# Side-chain swaps in a nanobody against a bacterial EthD domain-containing protein

Target, a bacterial EthD domain-containing protein: MMVKLVAIYRKPEDIDAFDKHYFEVHGPLAEKMPGLIKMEVSKIYGTPMGESDLHLMAEMYFESKEALTEALSSSEGRAAGKDLRGFAGPIVSMHFAEVV

Starting nanobody, numbered sequentially along the chain: EVQLVESGGGVVQPGRSLRLSCAASGFTFSSYRMHWVRQAPGKGLEWIGNINPGGTTYYNPSLKSLVTISRDDSTNTLYLQMNSLRAEDTAIYYCARLIWLYLGSPPTNGYGNYWGKGTLVTVSS

A model of the two together, with the target as the first chain:
């Protein structure tokens, strides 16, 4: 049963600096996680009620809950997590989801 | 410099099969996950699937019965086999080495993503 690790980021103080780090540093680290199938990234541009306080959503696909757990526990997953906390800790929320 | 060159596109009749190739250079091909992505006229990008180092594949569930991805690391070549082609399979087919996908945008290099120029497949009677 395919699952996702979902990261949702609130708007950072400096969007250009956030995007530069995310795409040049964080993405390559996350891509190295064992068992990762694909990573989809979307810029959040609003809500039906107007502007959003969110900036970006990343969806990282794995073939099972077990594969996702192993990826997060790996040296690659720990490196990505350390980088995440360093540049986006206050603004990121992380979620596990099943693909139905 | 990373280069990806697709070939094998053209006009084919419905119901036929087609095999696309992608010649890779400028990087250690065997070390990278490789992707096939397509874009039908007037549509956004549609992920077809990928193949990891070591040969494990994952497919878009809507396409998984129609396509097979393979790689030959000795010739640095990625393949897409498509069977039972239909008019809705008309698209530009891209070979790519991706960190992530941007939905709804034309394929562009940058931030660790590398795309081929694409090869057009037209399914027409």

All structures and effects on binding were computed, not measured.

## 1. N52F and W100S

The binder's Trp100, in CDR3, lay against the target's Phe23, Gly27, Pro28, Met39 and Val41, while Asn52, in CDR2, had no steady partner. The N52F/W100S variant's predicted affinity sank below that of the parent sequence, here the starting nanobody. No reliable bound arrangement emerged. Serine probably left a broad nonpolar patch uncovered, although Phe52 may have contributed.

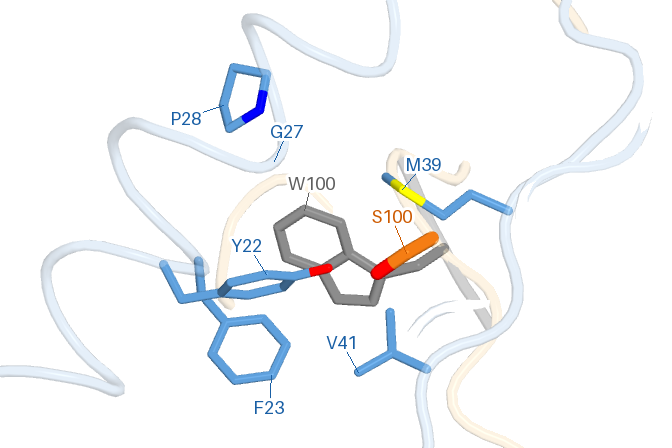
W100S beside target Phe23, Gly27, Pro28, Met39 and Val41, with the old side chain gray, the new one orange and target residues blue. Here and below, any dashes link polar atoms that lie close in one sampled model; a bond that most other predictions lack is treated as absent in the text.

## 2. N50S and Y58D

In CDR2, Asn50 hydrogen-bonded to the backbone of target Ile37, and Tyr58 rested on Ile37 and Glu63, hydrogen-bonding to the latter. The binder bearing N50S and Y58D was predicted to engage the target less tightly than the parent sequence. Its placement was uncertain. Serine may have fallen short of the backbone, or aspartate may have repelled Glu63.

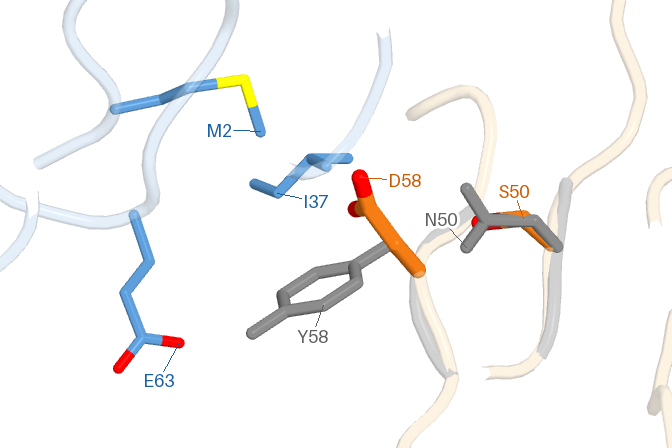
Y58D and N50S, laid onto the parent's pose, near target Met2, Ile37 and Glu63.

## 3. I99L and W100M

CDR3's Ile99 met Gly27 and Glu31 on a target helix, and neighboring Trp100 spanned that helix and a strand. The I99L/W100M variant showed reduced binding in the prediction. Its contacts could not be assigned with confidence. Both replacements were hydrophobic, suggesting that shape mattered at one or both positions.

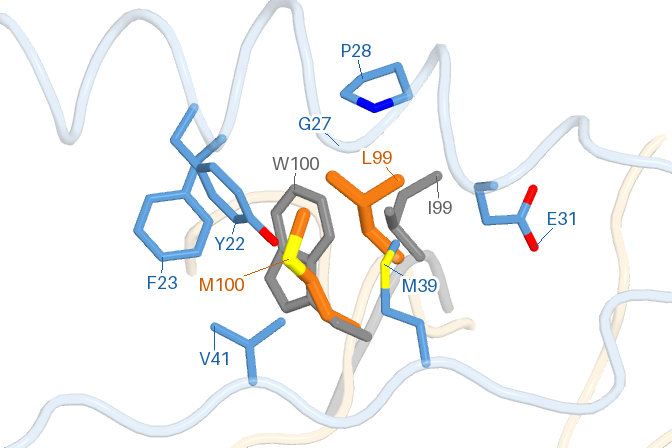
W100M and I99L among target Phe23, Gly27, Glu31, Met39 and Val41.

## 4. N50D and I99L

N50D altered the binder amide bonded to target Ile37, and I99L reshaped the side chain against target Gly27 and Glu31. This binder was computed to bind more weakly than the parent sequence. It had no dependable pose. Aspartate cannot donate a side-chain hydrogen bond as asparagine can, and leucine branches farther out than isoleucine; either difference could have been responsible.

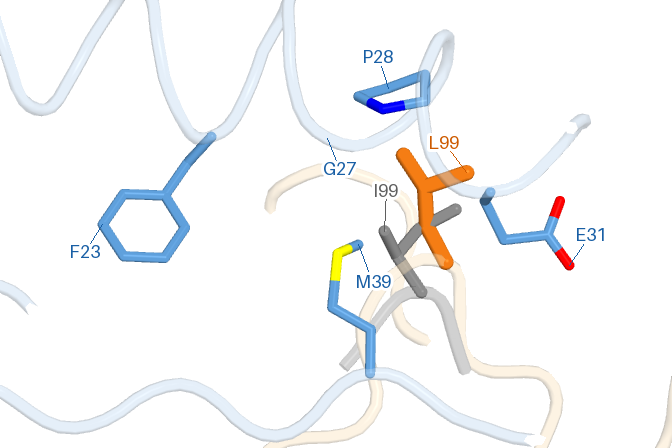
I99L, superimposed on the parent's pose, near target Gly27, Pro28 and Glu31.

## 5. N52R and L101I

The binder's Asn52 lacked a lasting contact, whereas Leu101 paired its backbone with those of target Met39 and Val41. Carrying N52R and L101I, the binder was expected to attach far more firmly, and it became the parent sequence.

Arg52 hydrogen-bonded to the backbone of target Leu36, while Ile101 kept the pairing and leaned on target Lys38. Elsewhere, binder Arg33 gained a bond to the Ile37 backbone, Tyr58 lost its bond to Glu63, and Trp100 drew away from Gly27 and Pro28. Arginine's reach and isoleucine's preference for extended backbones were both plausible causes.

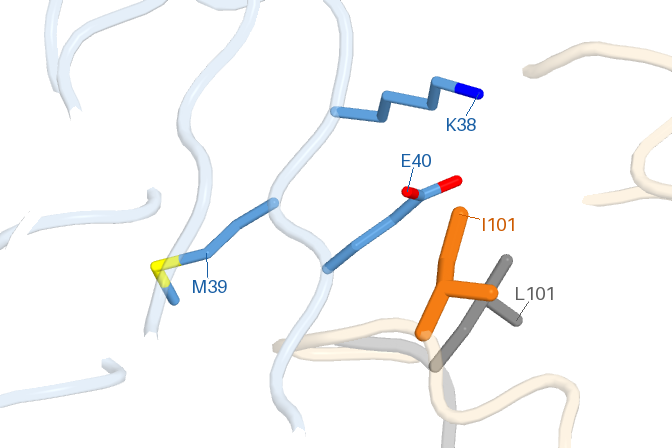
L101I alongside target Lys38, Met39 and Glu40.

## 6. N50A and Y102I

Binder Asn50 still held the target's Ile37 backbone, while Tyr102 in CDR3 only grazed Val41. The N50A/Y102I variant's modelled affinity fell below the parent's. Ala50 merely brushed Ile37, and Ile102 stayed marginal. Binder Arg33 also lost its Ile37 bond, though Pro61 gained contact with target Met2 and Trp100 regained Gly27 and Pro28. The lost hydrogen bonds probably outweighed the added packing.

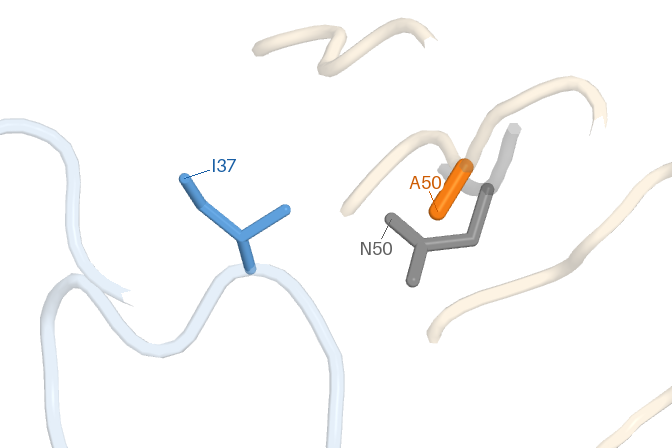
N50A next to target Ile37.

## 7. R52I and W100I

In the parent sequence, Arg52 bonded to the target's Leu36 backbone and Trp100 covered its Phe23, Met39 and Val41. The binder bearing R52I and W100I engaged the target far less tightly in the calculation. No convincing complex resulted, perhaps because a hydrogen-bond donor and an aromatic face had disappeared together.

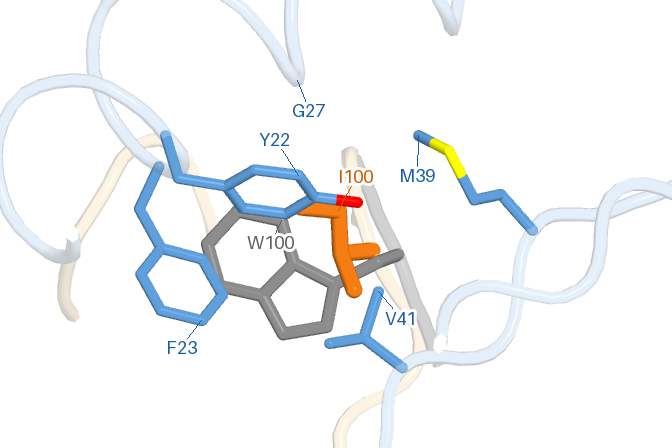
W100I facing target Tyr22, Phe23, Met39 and Val41.

## 8. R52S and I99V

The binder's Arg52 reached target Leu36, and Ile99 fitted against target Gly27, Pro28 and Glu31. The R52S/I99V variant showed greatly reduced predicted binding. Its position on the target was unresolved. Both side chains had been shortened, so either may have failed to reach its partners.

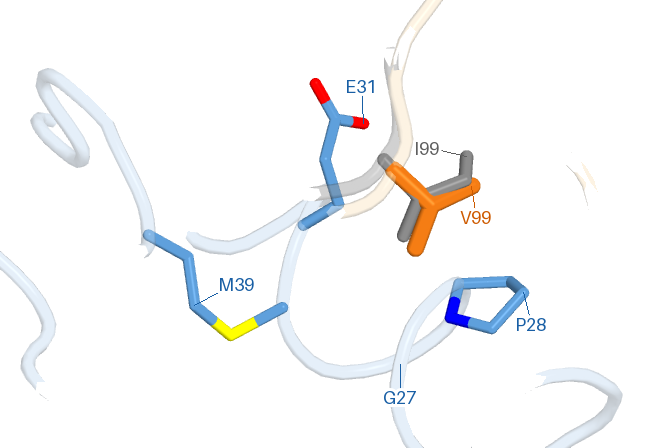
I99V beside target Gly27, Pro28, Glu31 and Met39.

## 9. W100F and I101V

W100F changed the binder ring lying on target Phe23, Met39 and Val41; I101V trimmed the residue that touched Lys38 and paired with Met39 and Val41. This binder was predicted to bind more strongly than the parent sequence and replaced it.

Phe100 kept the ring's contacts and added target Gly27. Val101 retained the Met39 backbone bond, lost the one to Val41, and rested on Glu40 instead of Lys38. The smaller ring may have fitted better between helix and strand, but its effect could not be separated from valine's.

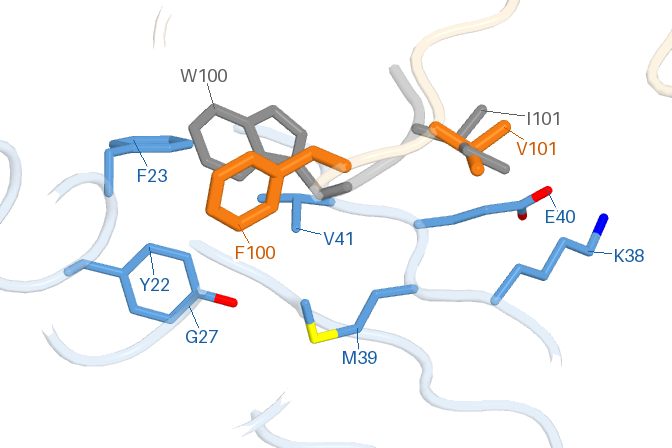
W100F and I101V with target Phe23, Gly27 and Lys38 through Val41.

## 10. Y102I

The binder's Tyr102 only skimmed target Phe23 and Val41. Carrying Y102I, the binder was expected to attach more firmly, and the swap was kept. Ile102 had no steady target partner, so contacts did not explain the gain. The result did point toward N50A as the liability in variant 6, although the parent sequence had since changed.

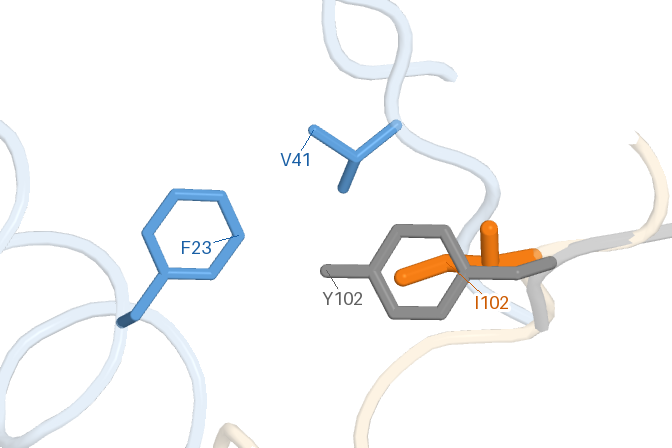
Y102I near target Phe23 and Val41.

## 11. V101L and Y111E

In CDR3, Val101 paired with target Met39 and touched Glu40, while Tyr111 lay on target Phe23. The V101L/Y111E variant's computed affinity dropped below the parent's. Both new residues preserved those contacts, and Leu101 added Lys38, leaving no obvious cause. Leucine's weaker strand preference or glutamate's charge beside a nonpolar ring may have been costly.

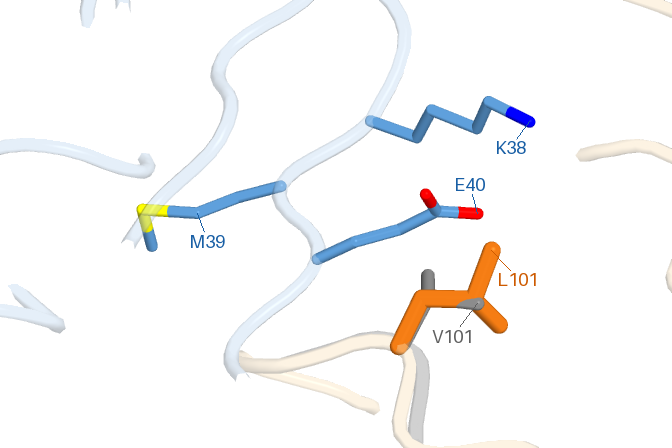
V101L against target Lys38, Met39 and Glu40.

## 12. R33N and I99V

Arg33, in CDR1, formed a salt bridge with target Glu31 and hydrogen bonds to the backbones of Glu31, Leu36 and Ile37. Binder Ile99 sat against the adjacent helix. The binder bearing R33N and I99V was modelled as engaging far less tightly than the parent sequence. It could not be placed reliably. Losing arginine's charge and length was a likely cause, possibly compounded by the smaller valine.

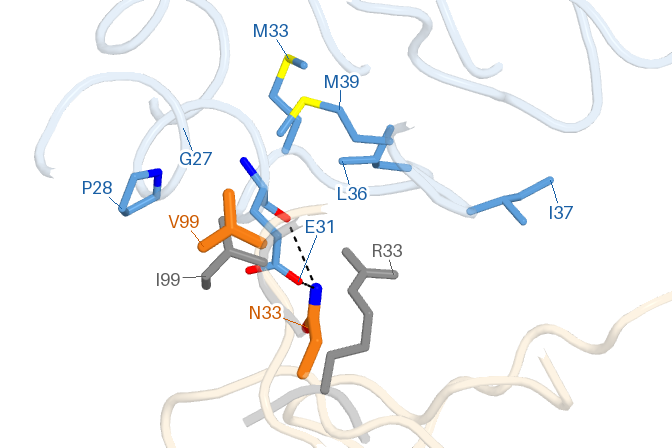
I99V and R33N around target Gly27, Pro28, Glu31, Leu36 and Ile37.

## 13. N50V and V101E

Binder Asn50 and Val101 both hydrogen-bonded to the target strand, at Ile37 and Met39 respectively. The N50V/V101E variant showed sharply reduced binding in the computation. No trustworthy arrangement was found. Valine's side chain offered no hydrogen bond, and Glu101 would probably have brought a negative charge close to target Glu40.

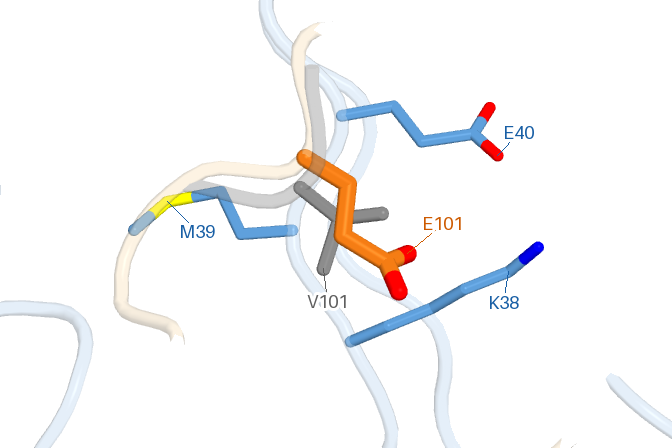
V101E beside target Lys38, Met39 and Glu40.

## 14. N50Y and Y58E

N50Y replaced the binder's small amide at the target Ile37 backbone, and Y58E removed its ring from Ile37 and Glu63. This binder was predicted to bind far more weakly than the parent sequence. Its contacts remained undefined. Tyr50 may have been too bulky, and Glu58, like the earlier aspartate, may have been repelled by Glu63.

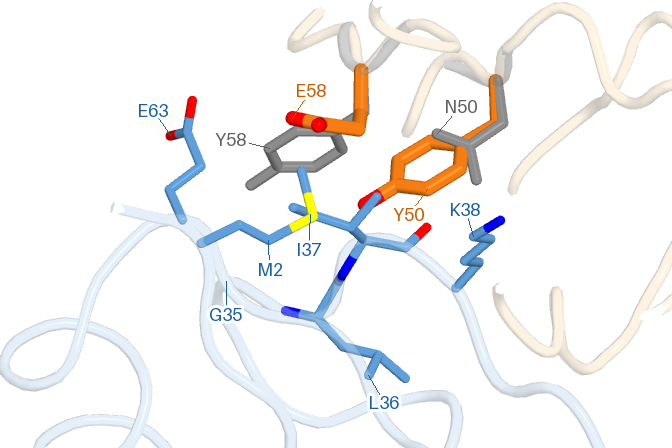
Y58E and N50Y, overlaid on the parent's pose, near target Ile37, Lys38 and Glu63.

## 15. I99K and Y111V

Both binder residues lay on the target helix, Ile99 at Gly27, Pro28 and Glu31, and Tyr111 at Phe23. Carrying I99K and Y111V, the binder was expected to attach much less firmly. No clear binding mode appeared. Burying lysine may have cost more than nearby Glu31 could repay, and valine offered Phe23 less surface.

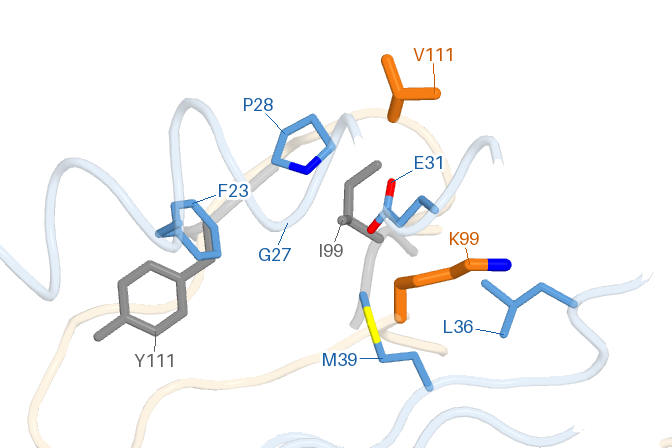
I99K and Y111V with target Phe23, Gly27, Pro28 and Glu31.

## 16. L98T

Leu98, at the base of CDR3, made only glancing contact with target Glu31. The L98T variant's predicted affinity sank far below the parent's. Thr98 had no stable target contact, and binder Tyr58 exchanged its packing on Glu63 for Leu36. These small changes hardly explained the loss; leucine may have supported the loop's shape from within.

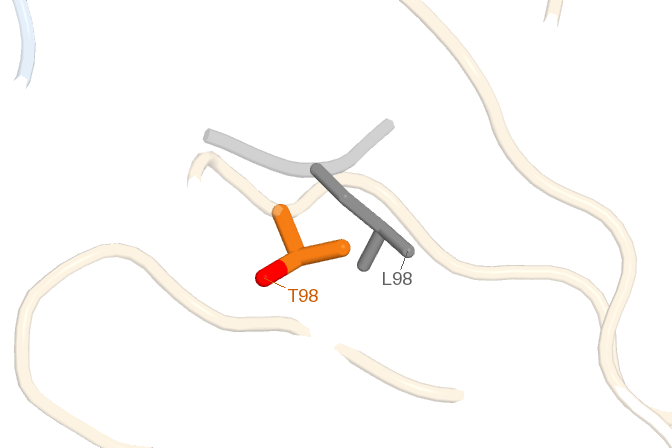
L98T, with no target residue close enough to be drawn.

## 17. R33V

The binder's Arg33 linked the charge of target Glu31 with backbone sites at Glu31, Leu36 and Ile37. The binder bearing R33V was computed to engage far less tightly than the parent sequence. Val33 scarcely reached Glu31, and new packing between binder Val101 and target Lys38 did not compensate. This lone swap suggested that arginine's polar network was central to recognition.

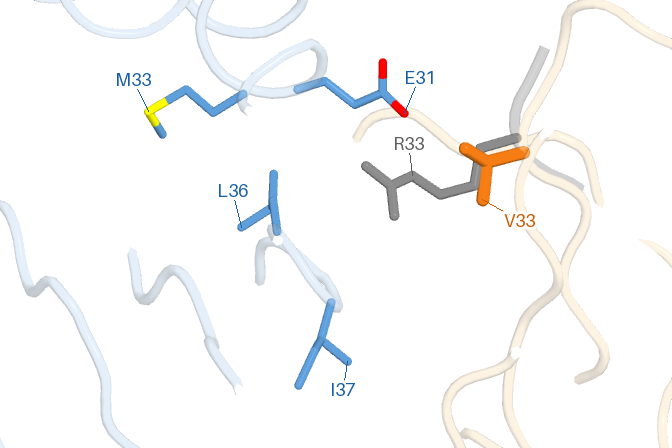
R33V facing target Glu31, Met33, Leu36 and Ile37.

## 18. R52N and Y111E

Binder Arg52 by now bonded to the backbones of target Lys32, Met33 and Leu36, while Tyr111 rested on Phe23. The R52N/Y111E variant showed much poorer modelled binding. Asn52 found no steady partner and binder Arg33 lost its Ile37 bond, whereas Glu111 still touched Phe23. The missing bonds implicated position 52, though Y111E may have shared the cost.

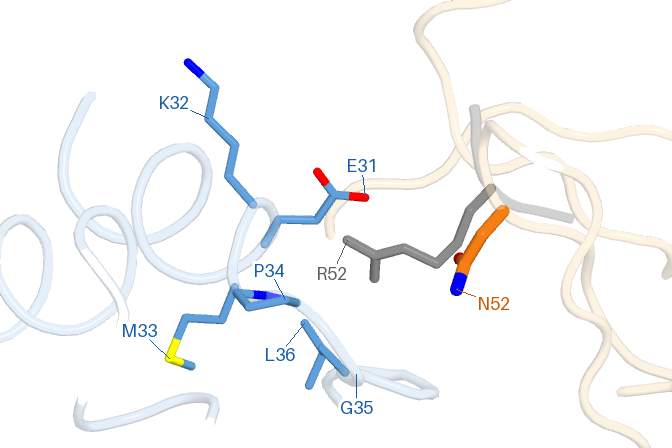
R52N beside the target segment from Glu31 to Leu36.

## 19. R33M and R52H

R33M and R52H replaced the binder arginines that held the target backbone between Glu31 and Ile37. This binder was predicted to bind far more weakly than the parent sequence. Met33 only brushed Glu31, Leu36 and Ile37. His52 packed against Ile37 and bonded to its backbone, and binder Val101 gained a backbone bond to Val41. These contacts apparently could not replace the salt bridge and the arginines' hydrogen bonds.

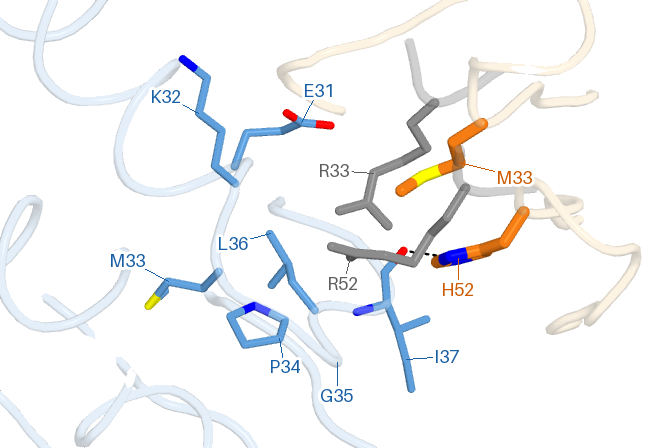
R52H and R33M along the target segment from Glu31 to Ile37.

## What the predictions favored

Variant 10 was the best overall, with far better predicted binding than the start, from which it differed by N52R, W100F, L101V and Y102I.

Final sequence: EVQLVESGGGVVQPGRSLRLSCAASGFTFSSYRMHWVRQAPGKGLEWIGNIRPGGTTYYNPSLKSLVTISRDDSTNTLYLQMNSLRAEDTAIYYCARLIFVILGSPPTNGYGNYWGKGTLVTVSS

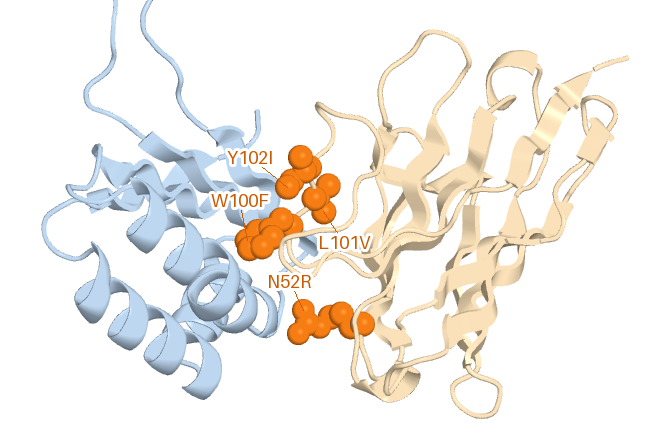
The final complex, with the target pale blue, the binder pale orange and side chains that differ from the start as orange spheres.

The predictions favored long, positively charged hydrogen-bond donors at binder positions 33 and 52, where arginines met the target's exposed backbone from Glu31 to Ile37 and Arg33 paired with the Glu31 charge. Beside them, a small amide at 50 bonded to target Ile37, flanked by aromatic Tyr58 and the framework's Trp47, which was never varied.

In CDR3, the preferred side chains were nonpolar: isoleucine at 99 against the target helix, phenylalanine at 100 among Tyr22, Phe23, Gly27, Met39 and Val41, and a β-branched residue at 101 pairing with the Met39 backbone. Binder Tyr111 added an aromatic contact with Phe23. Leucine at 98 and isoleucine at 102 were favored despite little or no direct contact.

The clearest swaps to avoid were R33V and L98T, each predicted to be very costly alone. On the less certain evidence of paired swaps, the predictions also disfavored replacing Asn50, Arg52 or Ile99, removing the ring at 100, and placing acids at 58, 101 or 111.